# Substitutions in a nanobody against an iridovirus CARD-like caspase

Target, the CARD-like caspase of Singapore grouper iridovirus: MYTSNCMLKRRRTFIERSSESTVVGIIKRMQEIGVINRGEACEIMECNPTRADKARRIIDSVRKKGNCACTVFVREIMTMDQELAVLMELE

Starting nanobody (VHH): QVQLQESGGGLVQAGGSLRLSCAASGGTSRVKVYGWFRQAPGKEREFVAASIVAIGVTYYADSVRGRFTISRDNAKNTVYLEMNSLKPEDTAVYYCAASRDYLDDIGDPDGYAFWGQGTQVTVSS

Co-folded model of the target and the binder:
């Protein structure tokens, strides 16, 4: 189980090392499975012009939604981008 | 709202096996987590197992890990608990639970908004 605190420790690596395709993909996925709603996803995509801003916004949104949401986020990263998962030290 | 109905409980000898079913209806597309809990007389409701629907990841209480398996049939909207190597201390009323929210603590019964009426499991020595 990945906690909000575990995500906080990995926050910088996610923001600095994630690709645009992974950031956009994870935002879309988090909306699809209901971690964030459509309004939240739209806000992240439209009001945050850079990859890094989108990355910052999505990880902070997930971290505030609780430990189950954090676990879902981590598992989806591990599926979507194994290289990033290694850099973030996810298991 | 989400309605849950357990079945499959009964009397079984120690070392035996039993499969519980939980039929779910009423807006189940929004359920994020299904859980199984149990309560023995005079004790608090105890976490047994849970599954995060979107990703299929499962969690187990230490006391049942390796003996119990939670699974789900999406087509039937049914959650299962397969119980093997049953022990007398597994004797309890087993409850199915559901949450429409991603939970902070998947093992905390207070996080689950929807509950079944329970099914009795009795394991004789």
């Amino acid at each position: 189980m990945y906690t909000s605190n575990c995500m906080l420790k990995r926050r910088r690596t996610f923001i600095e090392r994630s690709s645009e395709s992974t950031v956009v993909g994870i935002i879309k996925r988090m909306q699809e499975i209901g971690v964030i709603n459509r309004g939240e996803a739209c806000e992240i995509m439209e009001c945050n012009p850079t990859r890094a801003d989108k990355a910052r916004r999505i990880i902070d949104s997930v971290r505030k939604k609780g430990n189950c949401a954090c676990t879902v986020f981590v598992r989806e990263i591990m599926t979507m981008d194994q290289e990033l998962a290694v850099l973030m030290e996810l298991e | 709202q989400v309605q849950l109905q357990e079945s499959g409980g009964g009397l079984v000898q120690a070392g035996g096996s039993l499969r519980l079913s939980c039929a779910a209806s009423g807006g189940t597309s929004r359920v994020k987590v299904y859980g199984w809990f149990r309560q023995a007389p005079g004790k608090e409701r105890e976490f047994v197992a849970a599954s995060i629907v979107a990703i299929g990841v499962t969690y187990y209480a230490d006391s049942v890990r390796g003996r119990f398996t939670i699974s789900r049939d999406n087509a039937k909207n049914t959650v299962y608990l397969e119980m093997n190597s049953l022990k007398p201390e597994d004797t309890a009323v087993y409850y199915c639970a559901a949450s429409r929210d991603y939970l902070d603590d998947i093992g905390d019964p207070d996080g689950y908004a929807f509950w079944g009426q329970g099914t009795q499991v009795t394991v004789s020595s």

The site on the target comprises a helical stretch from Asn67 to Glu76, Ile33 and the loop residues Gly34 and Val35, and Met1. The nanobody reaches it mainly through CDR2 and CDR3. Numbering is sequential along each chain and follows no antibody scheme.

All structures and effects on binding are computed predictions, not measurements. Each design is made from, and compared with, the best one so far, called the working design.

## 1. Y102F

Binder Tyr102, in CDR3, hydrogen-bonds to the backbone of target Ile33 and rests against Gly34, Val35, Cys68, Ala69 and Val72. Modelled with the target, the Y102F variant is seemingly a weaker binder and is set aside. Phenylalanine keeps only target Val35, Cys68 and Val72, and binder Lys32 loses contact with target Gly34. The missing hydroxyl probably anchored the ring through its hydrogen bond.

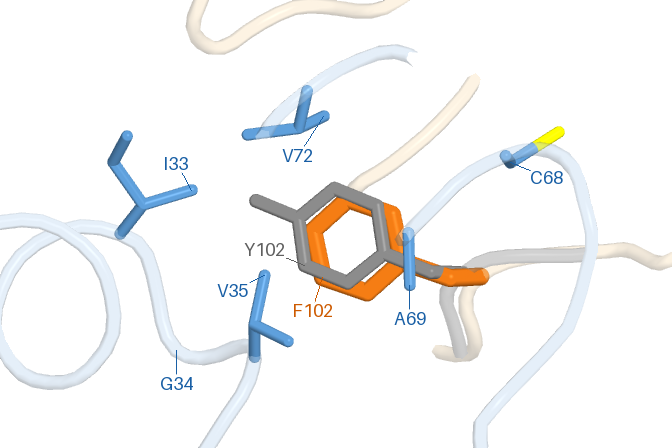
Y102F, with the old side chain in gray, the new one in orange, and target Ile33, Gly34, Val35, Cys68, Ala69 and Val72 in blue. Only one of the repeated predictions is pictured each time, with dashes for its possible hydrogen bonds; the text counts only contacts that most of the models share.

## 2. D104N

Binder Asp104, in CDR3, hydrogen-bonds through its backbone to target Asn67 and also bonds to that residue's backbone. Predicted binding after D104N is stronger, and the substitution is carried forward. Asn104 keeps these bonds and adds another to Asn67. An amide can both donate and accept hydrogen bonds, which may ease pairing with the target's amide.

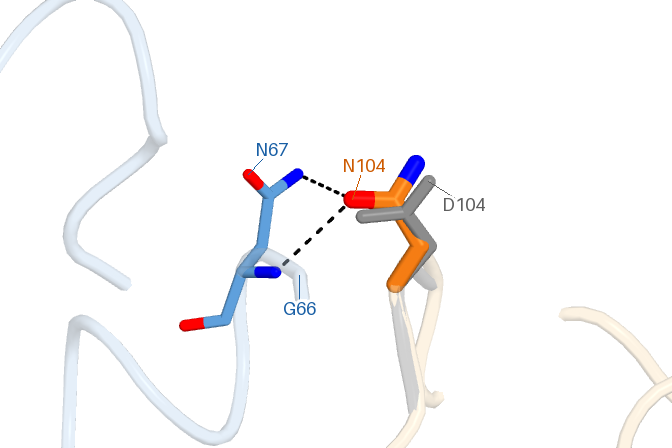
D104N beside target Gly66 and Asn67.

## 3. Y102M

Binder Tyr102 bridges target residues 33 to 35 and the helix bearing Cys68 and Val72. In the prediction, Y102M may render the nanobody far less potent at binding, and it is dropped. No reliable arrangement of the complex emerges. A flexible thioether presumably replaces neither the flat ring nor its hydroxyl.

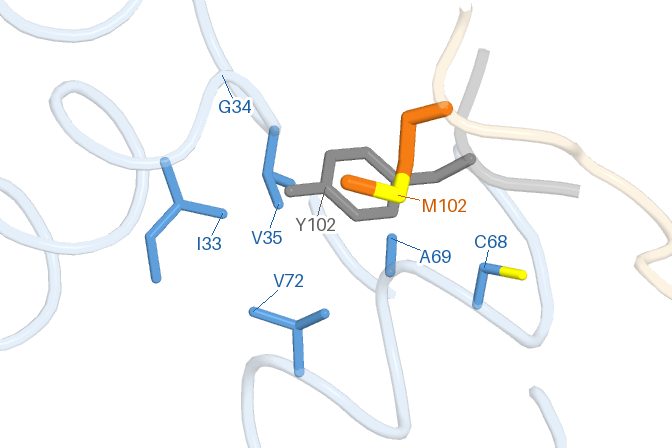
Y102M with target Ile33, Val35, Cys68 and Val72.

## 4. I52W and A54V

In the binder's CDR2, Ile52 touches target Cys68 and Val72, while Ala54 touches target Ile33. The computed consequence of I52W with A54V is greatly weakened binding, so neither is kept. The nanobody cannot be placed with any certainty. Both side chains grow and may crowd the surface, but their effects cannot be separated.

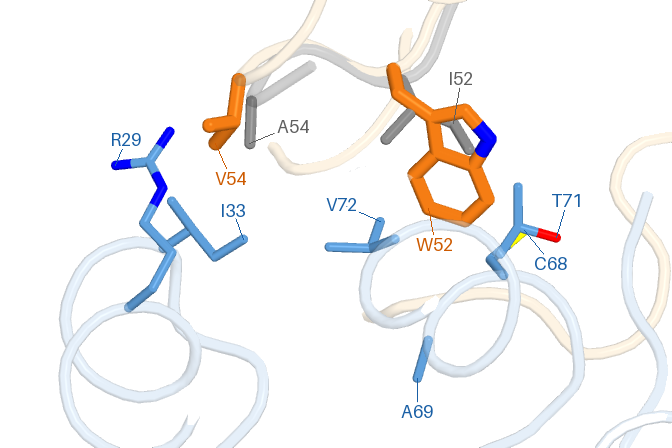
I52W and A54V laid onto the earlier design's pose, near target Arg29, Ile33, Cys68 and Val72.

## 5. V33I and I55V

Binder Val33, in CDR1, has no consistent target contact, and binder Ile55, in CDR2, lies against target Val72, Arg75 and Glu76. Modelled binding with V33I and I55V improves, and both join the working design. The binder's new Ile33 reaches target Cys68, Val55 retains its predecessor's contacts, and binder Ile52 and Val57 now meet target Thr71. Lengthening one side chain and trimming the other may seat the nanobody closer to the helix, though neither can be credited alone.

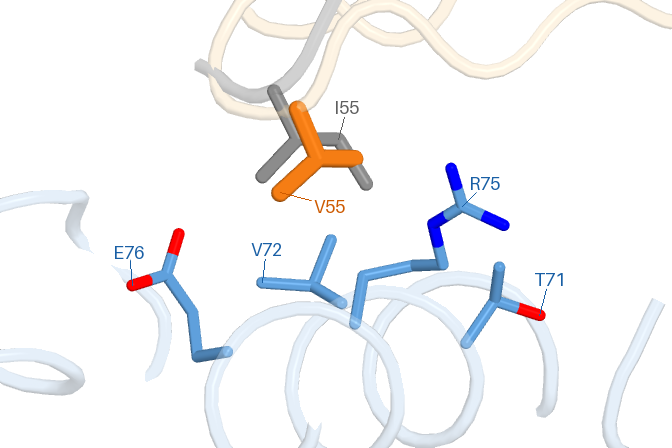
I55V against target Thr71, Val72, Arg75 and Glu76.

## 6. I33V and N104S

Binder Ile33 touches target Cys68, and binder Asn104 sits against target Gly66 and Asn67, hydrogen-bonding to the latter. The variant with I33V and N104S appears in the model to be a weaker binder and is not retained. Val33 loses the Cys68 contact, and Ser104 keeps only the bond from its own backbone to Asn67. Either shorter side chain could account for the decline.

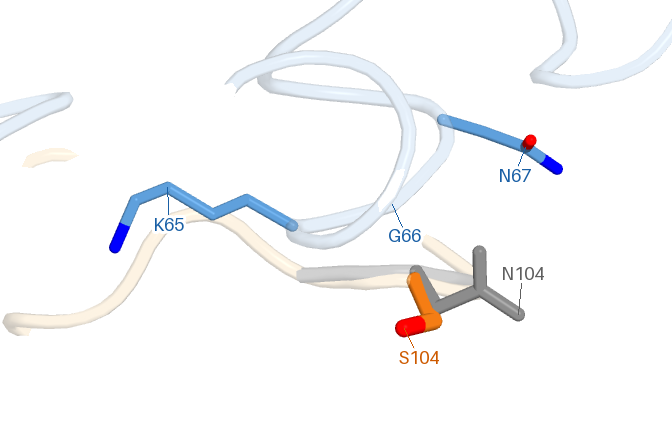
N104S near target Lys65, Gly66 and Asn67.

## 7. I52V

Binder Ile52 covers target Cys68, Thr71 and Val72. Binding after I52V is predicted to be much weaker, so isoleucine stays. Valine reaches only Cys68, and binder Ile106 loses its own contact with that residue. So large a cost for one carbon suggests a closely fitted hydrophobic patch.

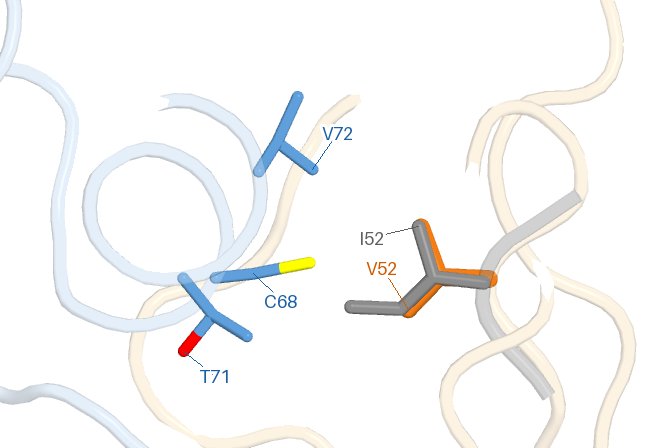
I52V facing target Cys68, Thr71 and Val72.

## 8. V55N and Y59T

Binder Val55 contacts target Val72, Arg75 and Glu76. Binder Tyr59, also in CDR2, touches target Met1 and, in the working design, hydrogen-bonds to Thr71. Together, V55N and Y59T are expected to make the nanobody a far less potent binder, and both are discarded. Asn55 only grazes the helix, Thr59 scarcely reaches Met1, and binder Asn104 loses a hydrogen bond to target Asn67. Lost nonpolar contact at either position, or both, is a plausible cause.

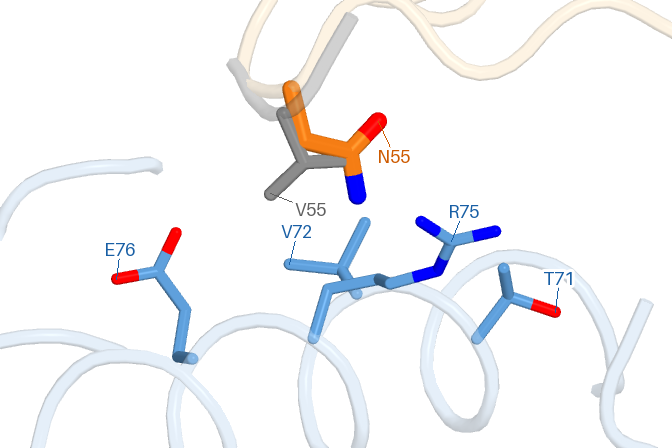
V55N beside target Thr71, Val72, Arg75 and Glu76.

## 9. Y102Q

Binder Tyr102 combines a hydrogen bond to target Ile33 with ring contacts that include Val35 and Val72. The predicted result of Y102Q is sharply weakened binding, and tyrosine remains. The model finds no dependable placement for the nanobody. Glutamine can donate hydrogen bonds, so polarity without the ring seems insufficient.

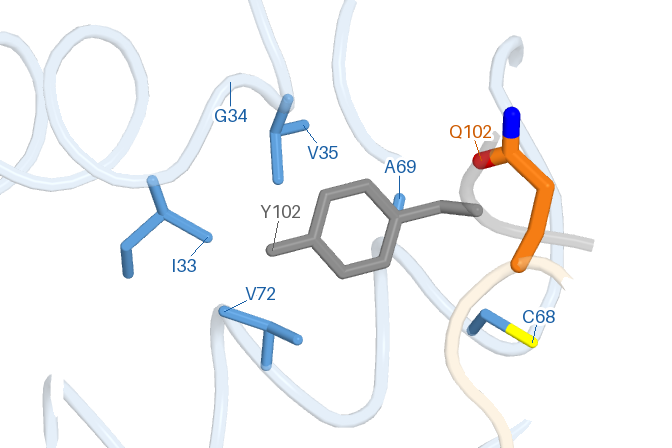
Y102Q with target Ile33, Val35, Cys68 and Val72.

## 10. Y59M

Binder Tyr59 touches target Met1 and hydrogen-bonds to Thr71. Computed binding with Y59M roughly holds, and the working design is unchanged. Methionine keeps the Met1 contact without the hydrogen bond, which suggests that the bond contributes little.

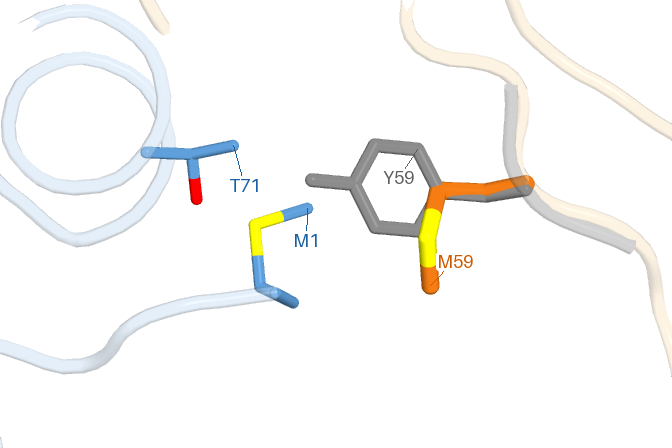
Y59M near target Met1 and Thr71.

## 11. V55L

Binder Val55 sits among target Val72, Arg75 and Glu76. In the modelled complex, the V55L variant seems a weaker binder and is passed over. Leucine keeps Arg75 and Glu76 but loses Val72, while binder Ile52 and Val57 lose target Thr71. Its longer, differently branched side chain may hold CDR2 away from the helix.

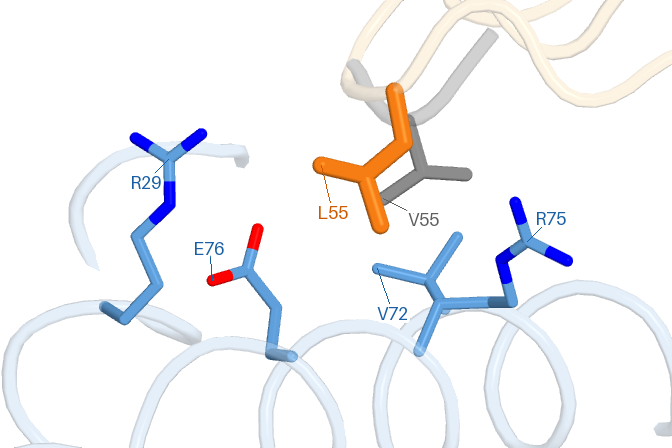
V55L among target Arg29, Val72, Arg75 and Glu76.

## 12. Y59F

Y59F removes the hydroxyl from binder Tyr59, whose target partners are Met1 and Thr71. Predicted binding afterwards is about the same, and tyrosine is retained. Phenylalanine, like methionine, touches Met1 without bonding to Thr71. A sizeable nonpolar side chain appears to be enough here.

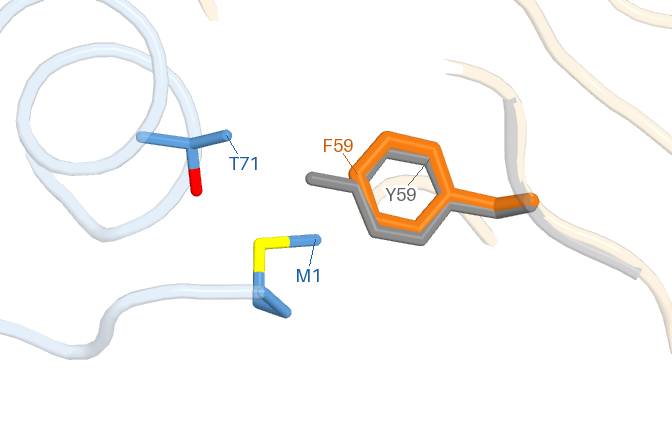
Y59F near target Met1 and Thr71.

## 13. L103N

Binder Leu103, in CDR3, forms a main-chain hydrogen bond with the backbone of target Cys68. By the model's estimate, L103N may leave the nanobody less potent at binding, and it is not adopted. Asn103 makes no lasting contact, binder Asn104 loses part of its bonding to target Asn67, and binder Val55 loses target Glu76. Leucine may act indirectly, by supporting the loop's shape.

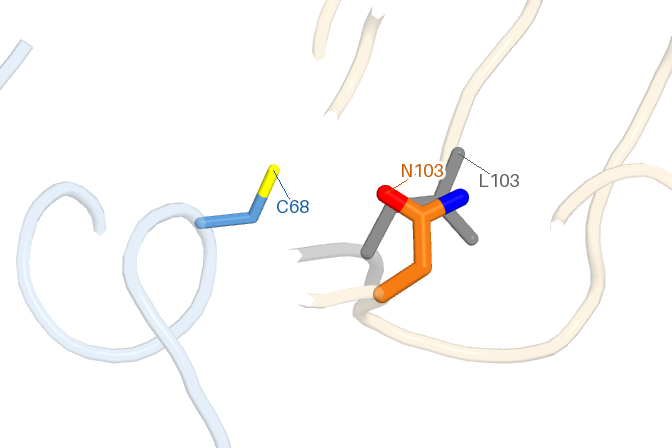
L103N beside target Cys68.

## 14. K32R

Binder Lys32, in CDR1, leans on target Gly34. The expected consequence of K32R is essentially preserved binding, and lysine stays. Arginine exchanges that contact for a hydrogen bond to the backbone of target Ile33. These long, positively charged side chains seem to offer interactions of similar value.

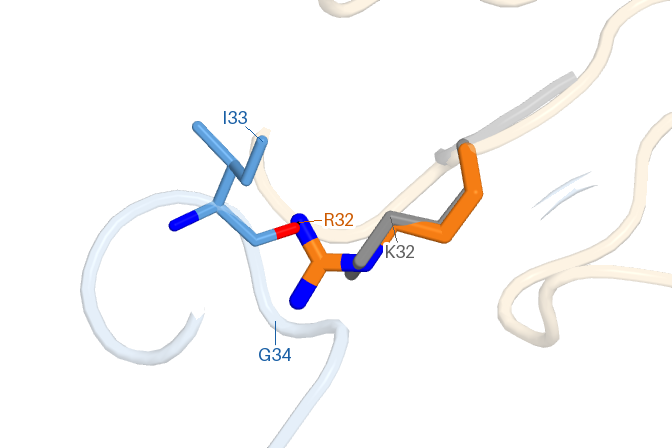
K32R next to target Ile33 and Gly34.

## 15. V55K and N104Q

Binder Val55 touches target Val72, Arg75 and Glu76, while binder Asn104 fits against target Gly66 and Asn67. Predicted binding with V55K and N104Q worsens greatly, and neither is carried forward. Lys55 gains a salt bridge to target Glu76 and a hydrogen bond to Thr79 but loses Val72, and binder Ile52 loses target Thr71. Gln104 keeps the hydrogen bonds to Asn67 without the close packing. The new polar contacts apparently fail to offset the poorer fit, although each substitution's share is unknown.

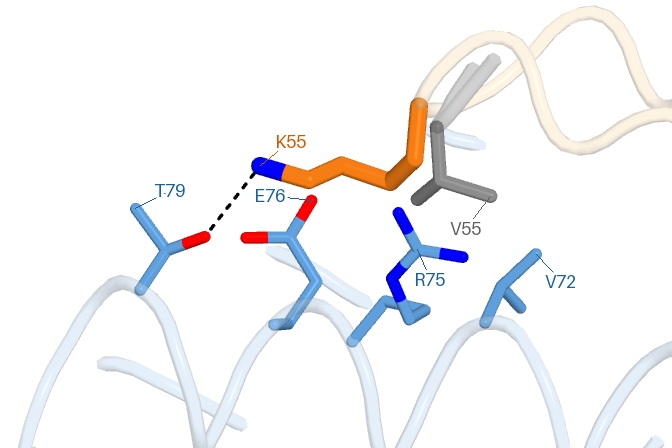
V55K with target Val72, Arg75, Glu76 and Thr79.

## 16. N104D

Binder Asn104 contacts target Gly66 and Asn67, and N104D restores the starting residue. The modelled variant is seemingly little different as a binder, so asparagine is kept. Aspartate now touches Gly66 and makes the hydrogen bond to Asn67 that it lacked in the starting design. The advantage of asparagine in design 2 therefore seems to depend on the surrounding interface.

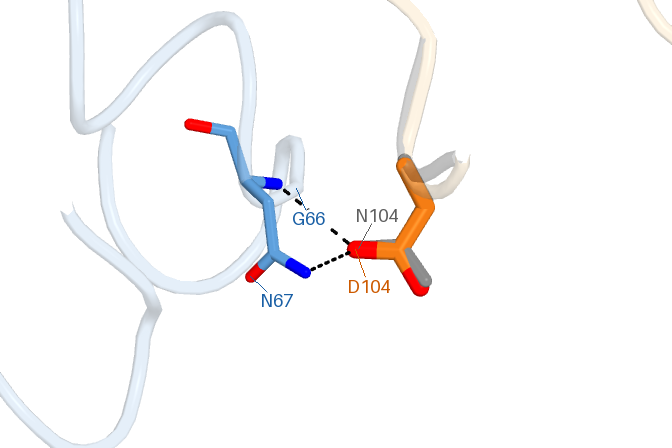
N104D beside target Gly66 and Asn67.

## 17. N104T

Binder Asn104 engages both the backbone and the side chain of target Asn67. Computed binding after N104T is far weaker, and the substitution is dropped. Threonine merely brushes target Lys65, Gly66 and Asn67, and the hydrogen bonds disappear. Its short side chain, branched next to the backbone, may lack reach and distort the loop.

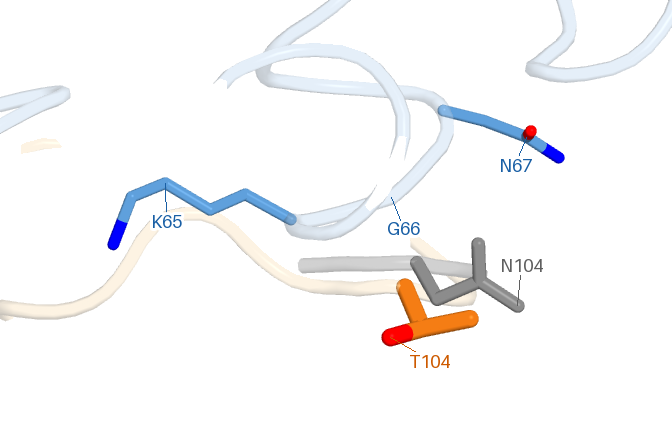
N104T near target Lys65, Gly66 and Asn67.

## 18. L103S

Binder Leu103 meets target Cys68 backbone to backbone. L103S is predicted to make the nanobody less potent at binding, and leucine remains. Serine preserves that bond, but binder Asn104 loses a hydrogen bond to target Asn67. As with L103N, a smaller polar residue may unsettle its neighbour, though the contacts do not show how.

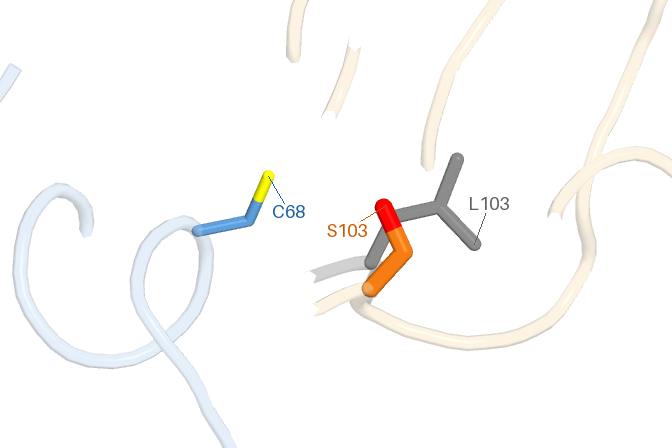
L103S beside target Cys68.

## The final design

The best design overall is design 5, which carries V33I, I55V and D104N. It is predicted to bind far better than the starting nanobody, with a confidently modelled interface.

Final sequence: QVQLQESGGGLVQAGGSLRLSCAASGGTSRVKIYGWFRQAPGKEREFVAASIVAVGVTYYADSVRGRFTISRDNAKNTVYLEMNSLKPEDTAVYYCAASRDYLNDIGDPDGYAFWGQGTQVTVSS

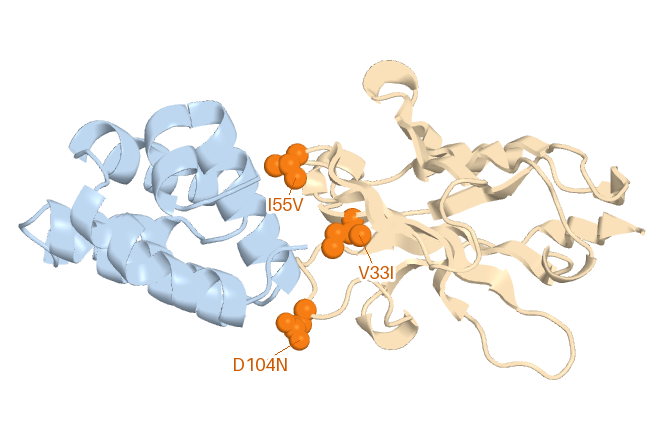
The final complex, with the target in pale blue, the binder in pale orange and the side chains that differ from the start as orange spheres.

## What this target wants from a binder

The predictions favor an interface built on binder Tyr102 and Ile52. Tyrosine supplies both a ring for the nonpolar surface around target Val35, Cys68 and Val72 and a hydroxyl for the backbone of target Ile33. Isoleucine spans target Cys68, Thr71 and Val72, where valine falls short. Binder Ile33 and Val55, favored as a pair, extend the fit along this helix.

In CDR3, the models prefer leucine at 103, followed by asparagine or, in the final background, aspartate at 104 to hydrogen-bond with target Asn67. Other binder positions are more tolerant: 59 accepts tyrosine, phenylalanine or methionine, and 32 accepts lysine or arginine.

The predictions argue against replacing Tyr102, shortening Ile52, or placing leucine at 55, small polar residues at 103 or threonine at 104. Added bulk at 52 and 54, polar or charged residues at 55, and serine or glutamine at 104 also fare poorly, but that evidence comes only from paired substitutions.